Interviewer: The target is nucleoside diphosphate kinase from Oleidesulfovibrio alaskensis.

Its sequence is: MAERTFAIIKPDATRRNLEGPILSVIQQNGLRVVAMKKMRLTREQAEGFYHVHKERPFFASLTDFMTSGPIVAMVLEGDNAVARWRELMGATNPENAAEGTIRRQFAEGLEANSVHGSDAAETAAFEMGYFFNAMEITG

The starting minibinder is: GLSLIEIVKEVIKELEEMGFRGLEPDEILELIKVKAEEKLREQGRVSEEDVKEIARRVMFPPP

Co-folded model of the target and the binder:
Amino acid sequence: MAERTFAIIKPDATRRNLEGPILSVIQQNGLRVVAMKKMRLTREQAEGFYHVHKERPFFASLTDFMTSGPIVAMVLEGDNAVARWRELMGATNPENAAEGTIRRQFAEGLEANSVHGSDAAETAAFEMGYFFNAMEITG
Amino acid sequence: GLSLIEIVKEVIKELEEMGFRGLEPDEILELIKVKAEEKLREQGRVSEEDVKEIARRVMFPPP
Repeated sequence: MAERTFAIIKPDATRRNLEGPILSVIQQNGLRVVAMKKMRLTREQAEGFYHVHKERPFFASLTDFMTSGPIVAMVLEGDNAVARWRELMGATNPENAAEGTIRRQFAEGLEANSVHGSDAAETAAFEMGYFFNAMEITG
Repeated sequence: GLSLIEIVKEVIKELEEMGFRGLEPDEILELIKVKAEEKLREQGRVSEEDVKEIARRVMFPPP
């Protein structure tokens, strides 16, 4: 069975109308979109999503950023989807991101790096369940 | 020069002064690794230790 991961197109990318181009790269690189919705996170929703980090010094800036505009939340499916998606995203600093990655193509800088991906299977499971119920994930 | 832990702490302080700028935890760790390795290279050094793991221990100490 193919693996699933959670992905977000971040507010810096939606602000620039990059949903389409980013989805195209995703679908051209062996990942299927099996759930997708555009939404604006409330502060409470963002704080819940990142709740394990609530005591960390980066928590406020992270929740401020993720509530600064609409996001597109997605479930992606494919072989080794967790690792594949993170490879396709590219390094956090776009100057260091490999050619063909989303961040190399679209990110404006370190703080505007366009996309999120789950870092492990356990986090993917939590993140998918936070945003989607089973009926929303269509396969 | 400074120990690897001291270099990592210096980089963390630089990121704190920037206010972390909306970065996620794994992105912070990646940047600490890149910047600490850059500082080592400027001194002609190569670390035998896993810089990212040291950064993780400093940023997210066990309970």

None of these binders has been made or tested, so all structures and binding effects are predictions.

The first variant changes the binder's Leu23 to Met, Asp26 to Gln and Ile28 to Gln. What happens?

Designer: It is expected to be a much weaker binder. In the starting design, loop residue Leu23 rests against the target's Leu110. In the second helix, Asp26 forms a salt bridge with target Arg86, and Ile28 lies against target Phe58. The variant cannot be placed reliably on the target. Losing a charge and making a hydrophobic contact polar could both hurt, but their effects cannot be separated.

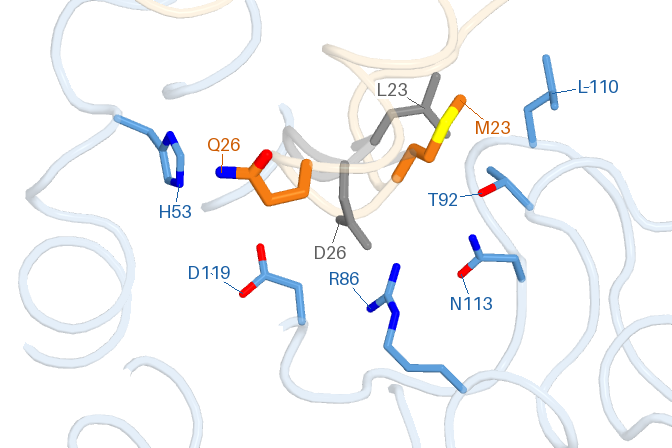
Leu23 to Met and Asp26 to Gln near target Arg86, Thr92 and Leu110, with old side chains gray, new ones orange and target residues blue. Throughout, dashed lines are the polar contacts of just the one model drawn; some don't hold up in repeat predictions, and the text doesn't count them.

Interviewer: What about Leu23 to Phe on its own?

Designer: The modelled interface deteriorates, and no dependable binding position emerges. Phenylalanine is hydrophobic like leucine, so I infer that greasiness alone is not enough beside target Leu110. The larger, flat ring may fit poorly.

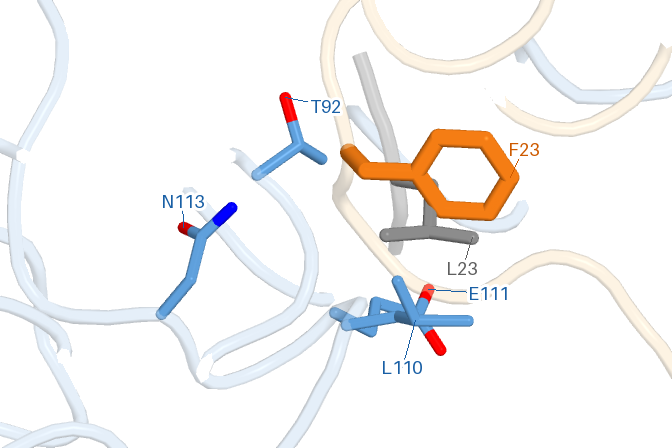
Leu23 to Phe, with target Thr92, Leu110, Glu111 and Asn113.

Interviewer: And Gly19 to Tyr, in the same binder loop?

Designer: A much weaker binder is expected. Gly19 makes a backbone hydrogen bond to target Ser61, while the variant's placement is too uncertain to assign contacts. A bulky aromatic group might disturb the loop, but that does not establish a need for glycine.

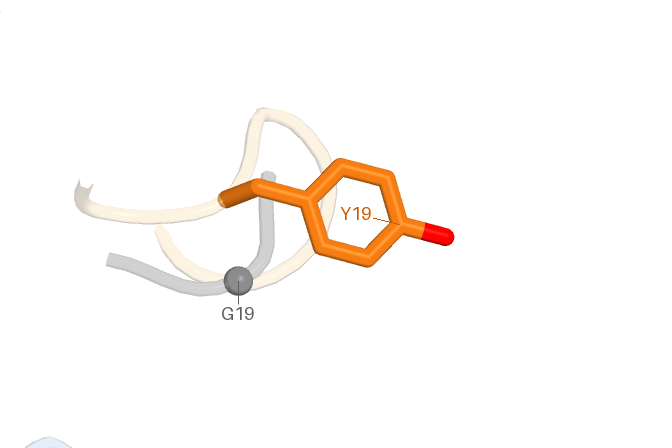
Gly19 to Tyr, overlaid on the earlier design's pose, with no target residue close enough to draw.

Interviewer: How does the binder fare with Glu24 to Lys, Asp26 to Glu and Pro61 to Arg?

Designer: Its modelled interface deteriorates sharply. In the incumbent, loop residue Glu24 forms a salt bridge with the target's Lys10, hydrogen bonds to its Tyr50 and His116, and touches its Leu62. Binder Pro61 only grazes target Arg56. The variant has no trustworthy pose. Putting a positive charge beside Lys10 is a plausible cause, although the other mutations may contribute.

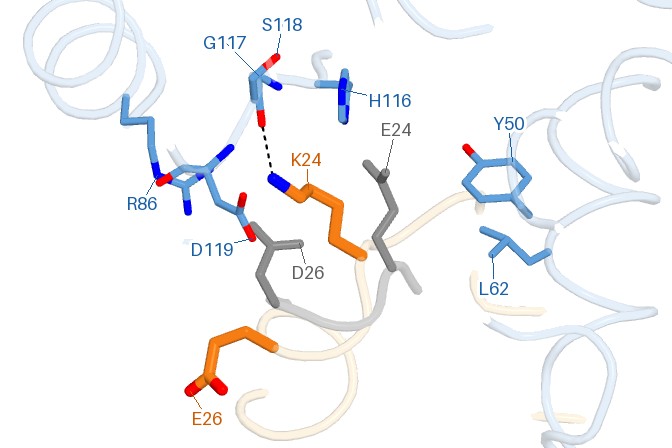
Glu24 to Lys and Asp26 to Glu, with target Tyr50, Arg86, His116 and Asp119.

Interviewer: What does Leu23 to Arg do?

Designer: This variant is expected to bind much more weakly, and its position on the target is unresolved. Leucine offers a compact nonpolar surface to target Leu110. A long, charged side chain probably suits that neighbor badly, since shielding a charge from water is costly.

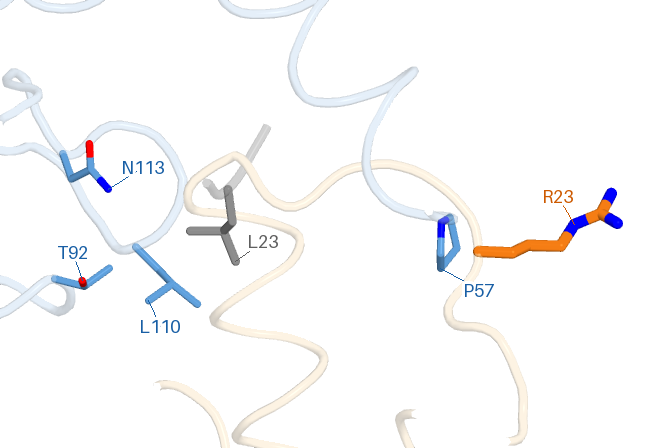
Leu23 to Arg, overlaid on the earlier pose, with target Pro57, Thr92, Leu110 and Asn113.

Interviewer: Next come Glu24 to Asp, Ile28 to Leu and Glu30 to Asp. What is the result?

Designer: The modelled interface deteriorates. The incumbent's Glu30, in the second helix, touches target Ala91 and hydrogen bonds to target Thr92. Aspartate keeps the charge but is a carbon shorter, so either acid could fall short of its partners. Leucine also changes the shape offered to target Phe58. Without a reliable pose, these remain possibilities.

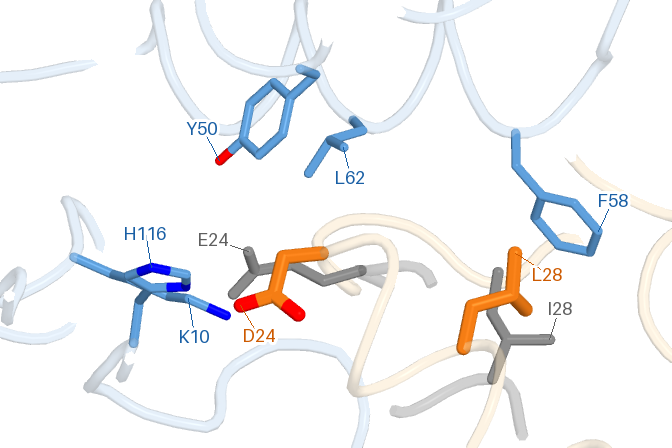
Glu24 to Asp and Ile28 to Leu, with target Lys10, Tyr50, Phe58 and His116.

Interviewer: What about Phe20 to Met, Arg21 to Ser and Glu24 to Ser?

Designer: That is expected to be a weaker binder. In the incumbent's loop, Phe20 sits against target Pro57 and Phe58, and Arg21 forms a salt bridge with target Glu111. The variant gives up an aromatic ring and the charges facing target Glu111 and Lys10. Any of these losses could explain why it finds no clear placement.

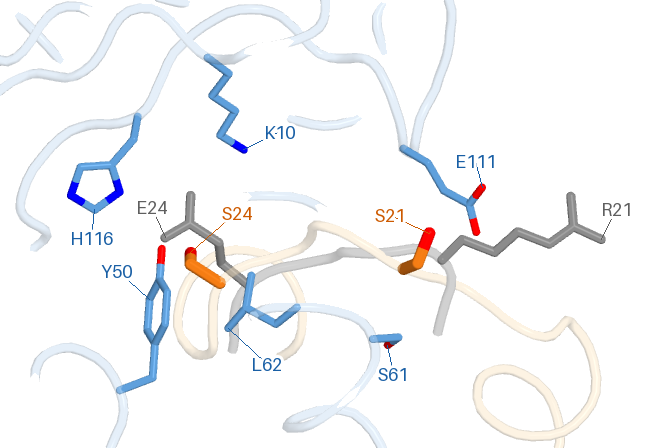
Glu24 to Ser and Arg21 to Ser, with target Lys10, Tyr50, Glu111 and His116.

Interviewer: And Glu24 to Asp with Leu40 to Lys and Pro63 to Leu?

Designer: The modelled interface deteriorates greatly, leaving no credible pose. Neither binder Leu40, in the second helix, nor the terminal Pro63 has a steady target contact in the incumbent. That casts suspicion on shortening Glu24, though the others could act through the binder's own structure.

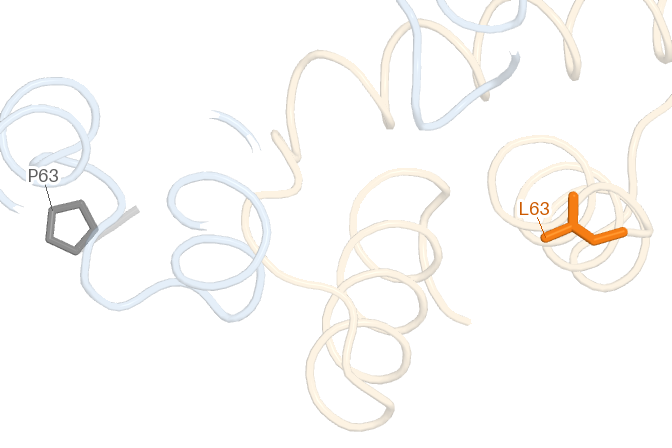
Pro63 to Leu, overlaid on the earlier pose, with no target residue near enough to draw.

Interviewer: What follows from Gly19 to Arg, Ile28 to Leu and Phe60 to Met?

Designer: A far weaker binder is expected. The incumbent's Ile28 and Phe60 both touch target Phe58, and Phe60, in the tail, also lies against target Arg56. Reshaping that cluster may be costly, but the variant's contacts are uncertain and the mutation at position 19 could also matter.

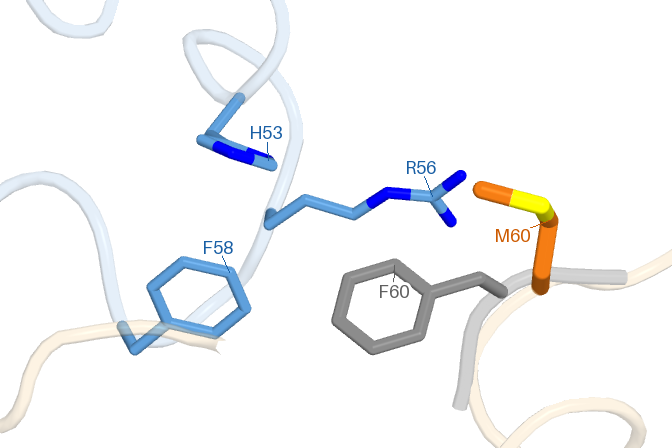
Phe60 to Met, overlaid on the earlier pose, with target His53, Arg56 and Phe58.

Interviewer: What does Asp26 to Glu do alone?

Designer: The modelled interface is about as good as before, and the starting design remains the incumbent. The longer acid loses the salt bridge to target Arg86 and approaches the like charge of target Asp119. Binder Glu27 also loses its bridge to target Arg103. New packing may compensate: binder Leu23 meets target Glu111, and Glu27 meets target Leu110 and Asn113.

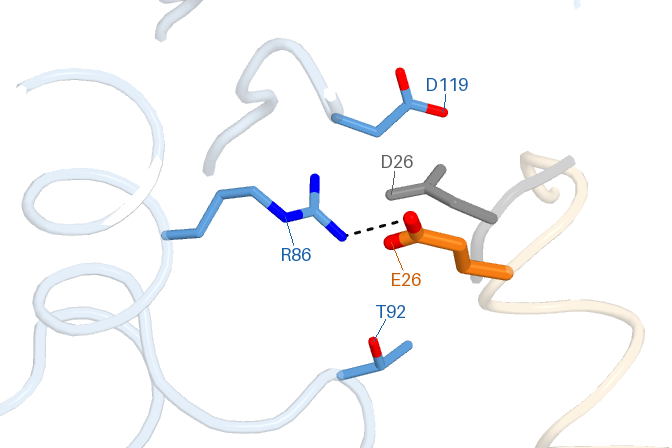
Asp26 to Glu, with target Arg86, Thr92 and Asp119.

Interviewer: How about Phe20 to Arg, Glu27 to Leu and Leu31 to Pro?

Designer: The modelled interface deteriorates severely, with no well-defined pose. Leucine cannot reproduce Glu27's salt bridges to target Lys10 and Arg103 or its hydrogen bond to target Asn113. Proline may distort the second helix where Leu31 touches target Thr92 and Leu110, and Phe20's ring is gone too. No single mutation can be blamed.

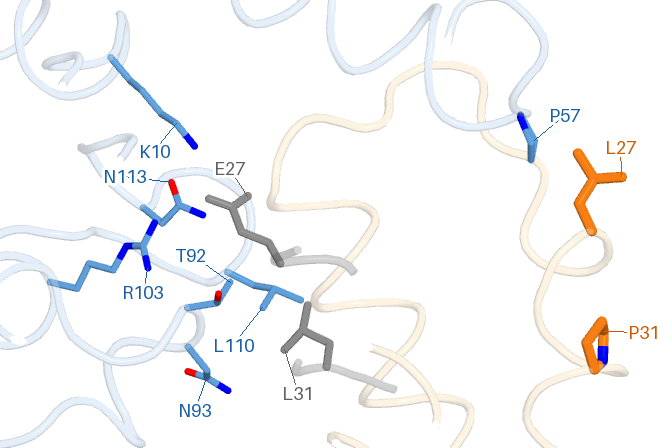
Glu27 to Leu and Leu31 to Pro, overlaid on the earlier pose, with target Lys10, Thr92, Arg103 and Leu110.

Interviewer: And Gly19 to Glu, Arg21 to Lys and Lys35 to Phe?

Designer: Predicted binding is essentially unchanged, so the incumbent stays. Glu19 keeps the backbone hydrogen bond to target Ser61, showing that this bond does not require glycine. Lys21 still touches target Glu111 but without the salt bridge. Position 35, in the second helix, has no steady target contact either way.

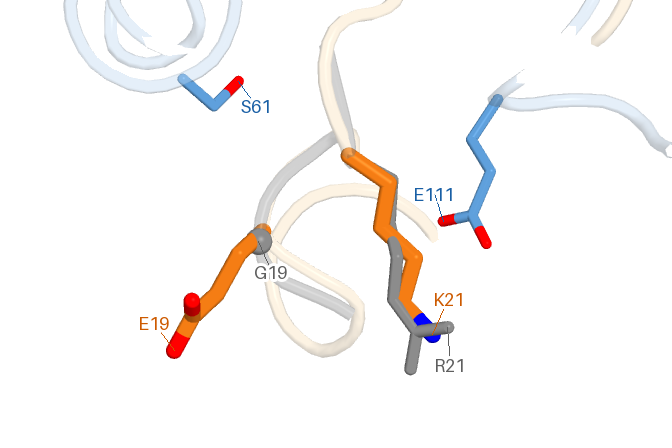
Arg21 to Lys and Gly19 to Glu, with target Ser61 and Glu111.

Interviewer: What happens with Glu27 to Gln, Glu30 to Thr and Ser47 to Pro?

Designer: This is expected to be a stronger binder, and it becomes the incumbent. Gln27 gives up the salt bridges but hydrogen bonds to the target's Lys10, Asn113 and Leu110 backbone. An amide can donate as well as accept hydrogen bonds, which may suit this site. Thr30 leaves target Ala91 and Thr92 to sit against Leu110, while loop position 47 still has no steady contact. Binder Asp26 also trades target Arg86 for a hydrogen bond to Thr92. The gain belongs to the mutations as a set.

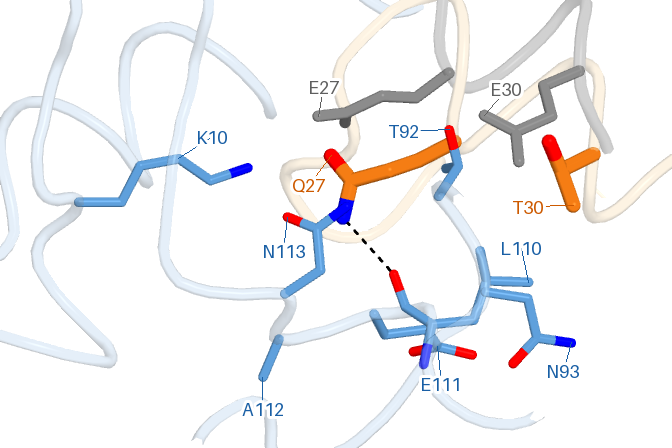
Glu27 to Gln and Glu30 to Thr, with target Lys10, Thr92, Leu110 and Asn113.

Interviewer: On that design, what about Met18 to Arg, Lys33 to Glu and the binder's own Arg56 to Lys?

Designer: The modelled interface improves, and all three are carried forward. Met18, in the first helix, has no lasting target contact, whereas Arg18 forms a salt bridge with target Glu111. Meanwhile binder Arg21 loses its bridge to that acid, and binder Gly19 its bond to target Ser61. Binder positions 33 and 56 remain without steady partners. The new bridge is the likeliest explanation, though no variant isolates it.

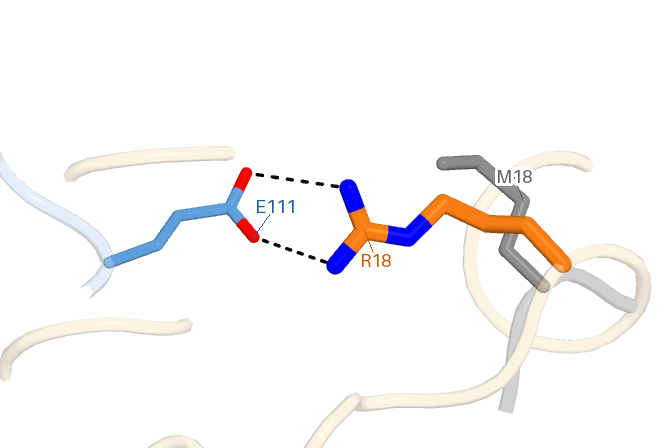
Met18 to Arg, with target Glu111.

Interviewer: What does Phe20 to Asn do?

Designer: It is expected to give a weaker binder. The ring's packing against target Pro57 and Phe58 disappears, and asparagine instead hydrogen bonds to the target's Asp64 and the backbone of its Ala60 and Ser61. Binder Glu24 gains some packing but loses its bond to target Tyr50, and binder Pro25 leaves target His53. The new polar contacts apparently do not make up for the aromatic one.

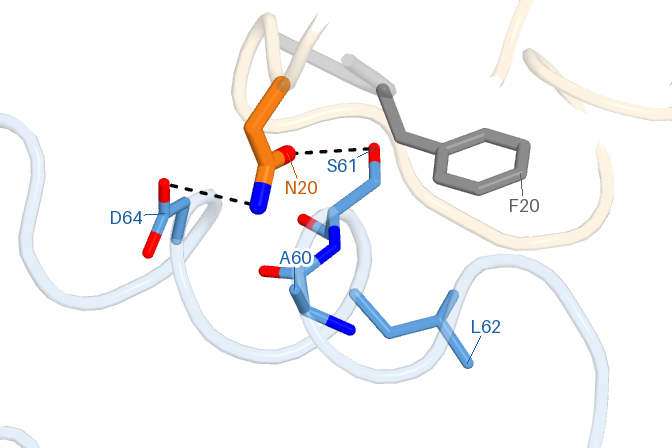
Phe20 to Asn, with the old binder overlaid on the new pose, near target Ala60, Ser61 and Asp64.

Interviewer: And Glu16 to Lys?

Designer: The modelled interface improves, making this the incumbent. Glu16, in the first helix, has no consistent partner on the target, but Lys16 lies against target Pro57. Binder Glu24 also gains packing with target His116, while binder Asp26 loses packing with target Thr92. Lysine's long hydrocarbon stretch may suit the proline ring. The charge reversal could matter too, although no new salt bridge appears.

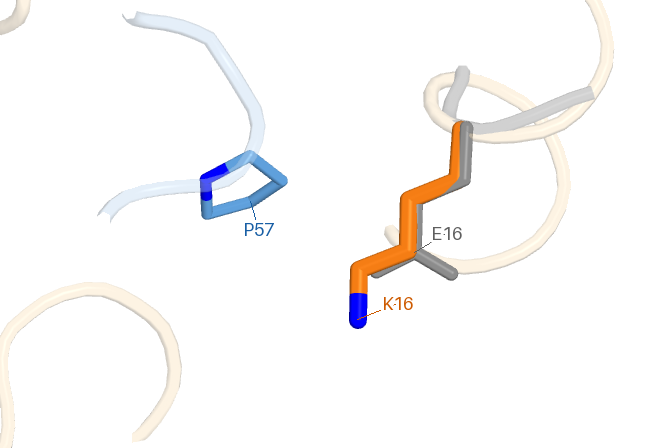
Glu16 to Lys, with target Pro57.

Interviewer: How does it fare with Leu23 to Ile, Pro61 to Val and Pro63 to Leu?

Designer: A much weaker binder is expected. Ile23 touches target Glu111 just as leucine now does, Val61 loses proline's faint contact with target Arg56, and position 63 still has no steady partner. Binder Phe60 comes away from target Phe58, which may hurt, but binder Glu24 and Asp26 gain contacts. These changes do not readily explain so large a loss.

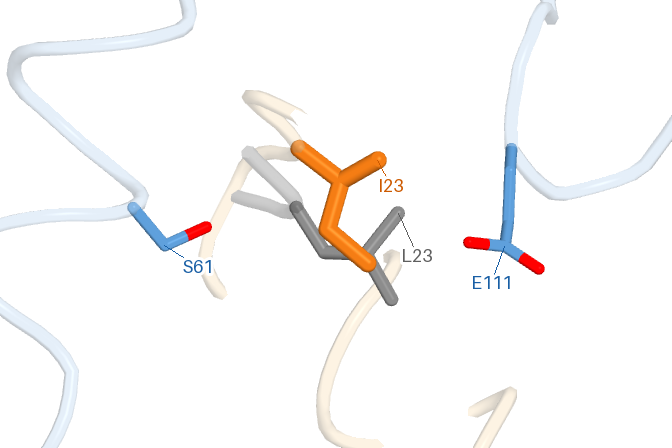
Leu23 to Ile, with target Ser61 and Glu111.

Interviewer: What about Pro61 to Ala alone?

Designer: The modelled interface holds about level, and the incumbent is kept. Ala61 and binder Phe60 gain backbone hydrogen bonds to target Arg56, while Phe60 stops packing against it. The exchange seems roughly even.

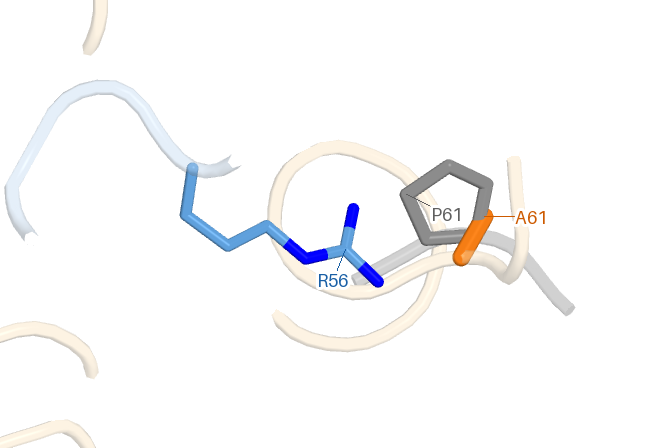
Pro61 to Ala, with target Arg56.

Interviewer: Which design is best overall?

Designer: The one carrying Glu16 to Lys, Met18 to Arg, Glu27 to Gln, Glu30 to Thr, Lys33 to Glu, Ser47 to Pro and Arg56 to Lys. It is expected to be a much stronger binder than the starting design, and its interface is predicted with confidence.

Its sequence is: GLSLIEIVKEVIKELKERGFRGLEPDQILTLIEVKAEEKLREQGRVPEEDVKEIAKRVMFPPP

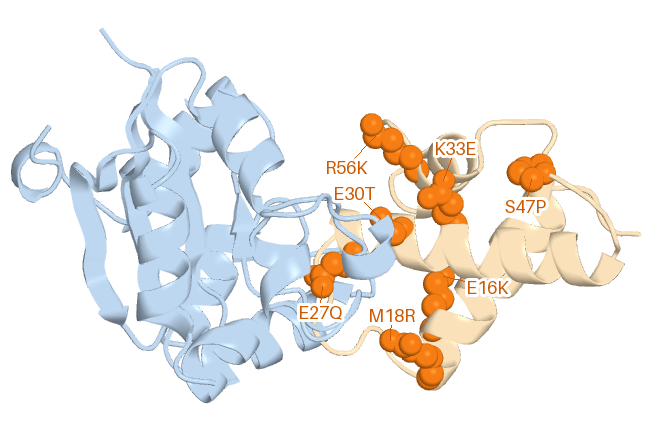
The whole final complex, with the target pale blue, the binder pale orange and side chains that differ from the start as orange spheres.

Interviewer: What does this target want from a binder?

Designer: The predictions favor hydrophobic cover for target Phe58, supplied by binder Phe20, Pro25, Ile28, Met59 and Phe60. The evidence is clearest at position 20, where the ring outperforms asparagine. Binder Thr30 and Leu31 cover target Leu110. At binder position 23, leucine is preferred to phenylalanine or arginine.

For the polar site around target Lys10, Asn113 and His116, they favor glutamate at binder position 24 and glutamine at 27, though both positions change only alongside others. From the first helix, they favor lysine at 16 against target Pro57 and, less certainly, arginine at 18 facing target Glu111.

They argue against tyrosine at binder position 19 and, from combined mutations only, against shortening Glu24, reversing its charge or putting proline at 31. Some salt bridges appear dispensable, including those of binder Arg21 and Asp26, so the predictions favor preserving the packing and the reach of Glu24 over keeping every charge pair.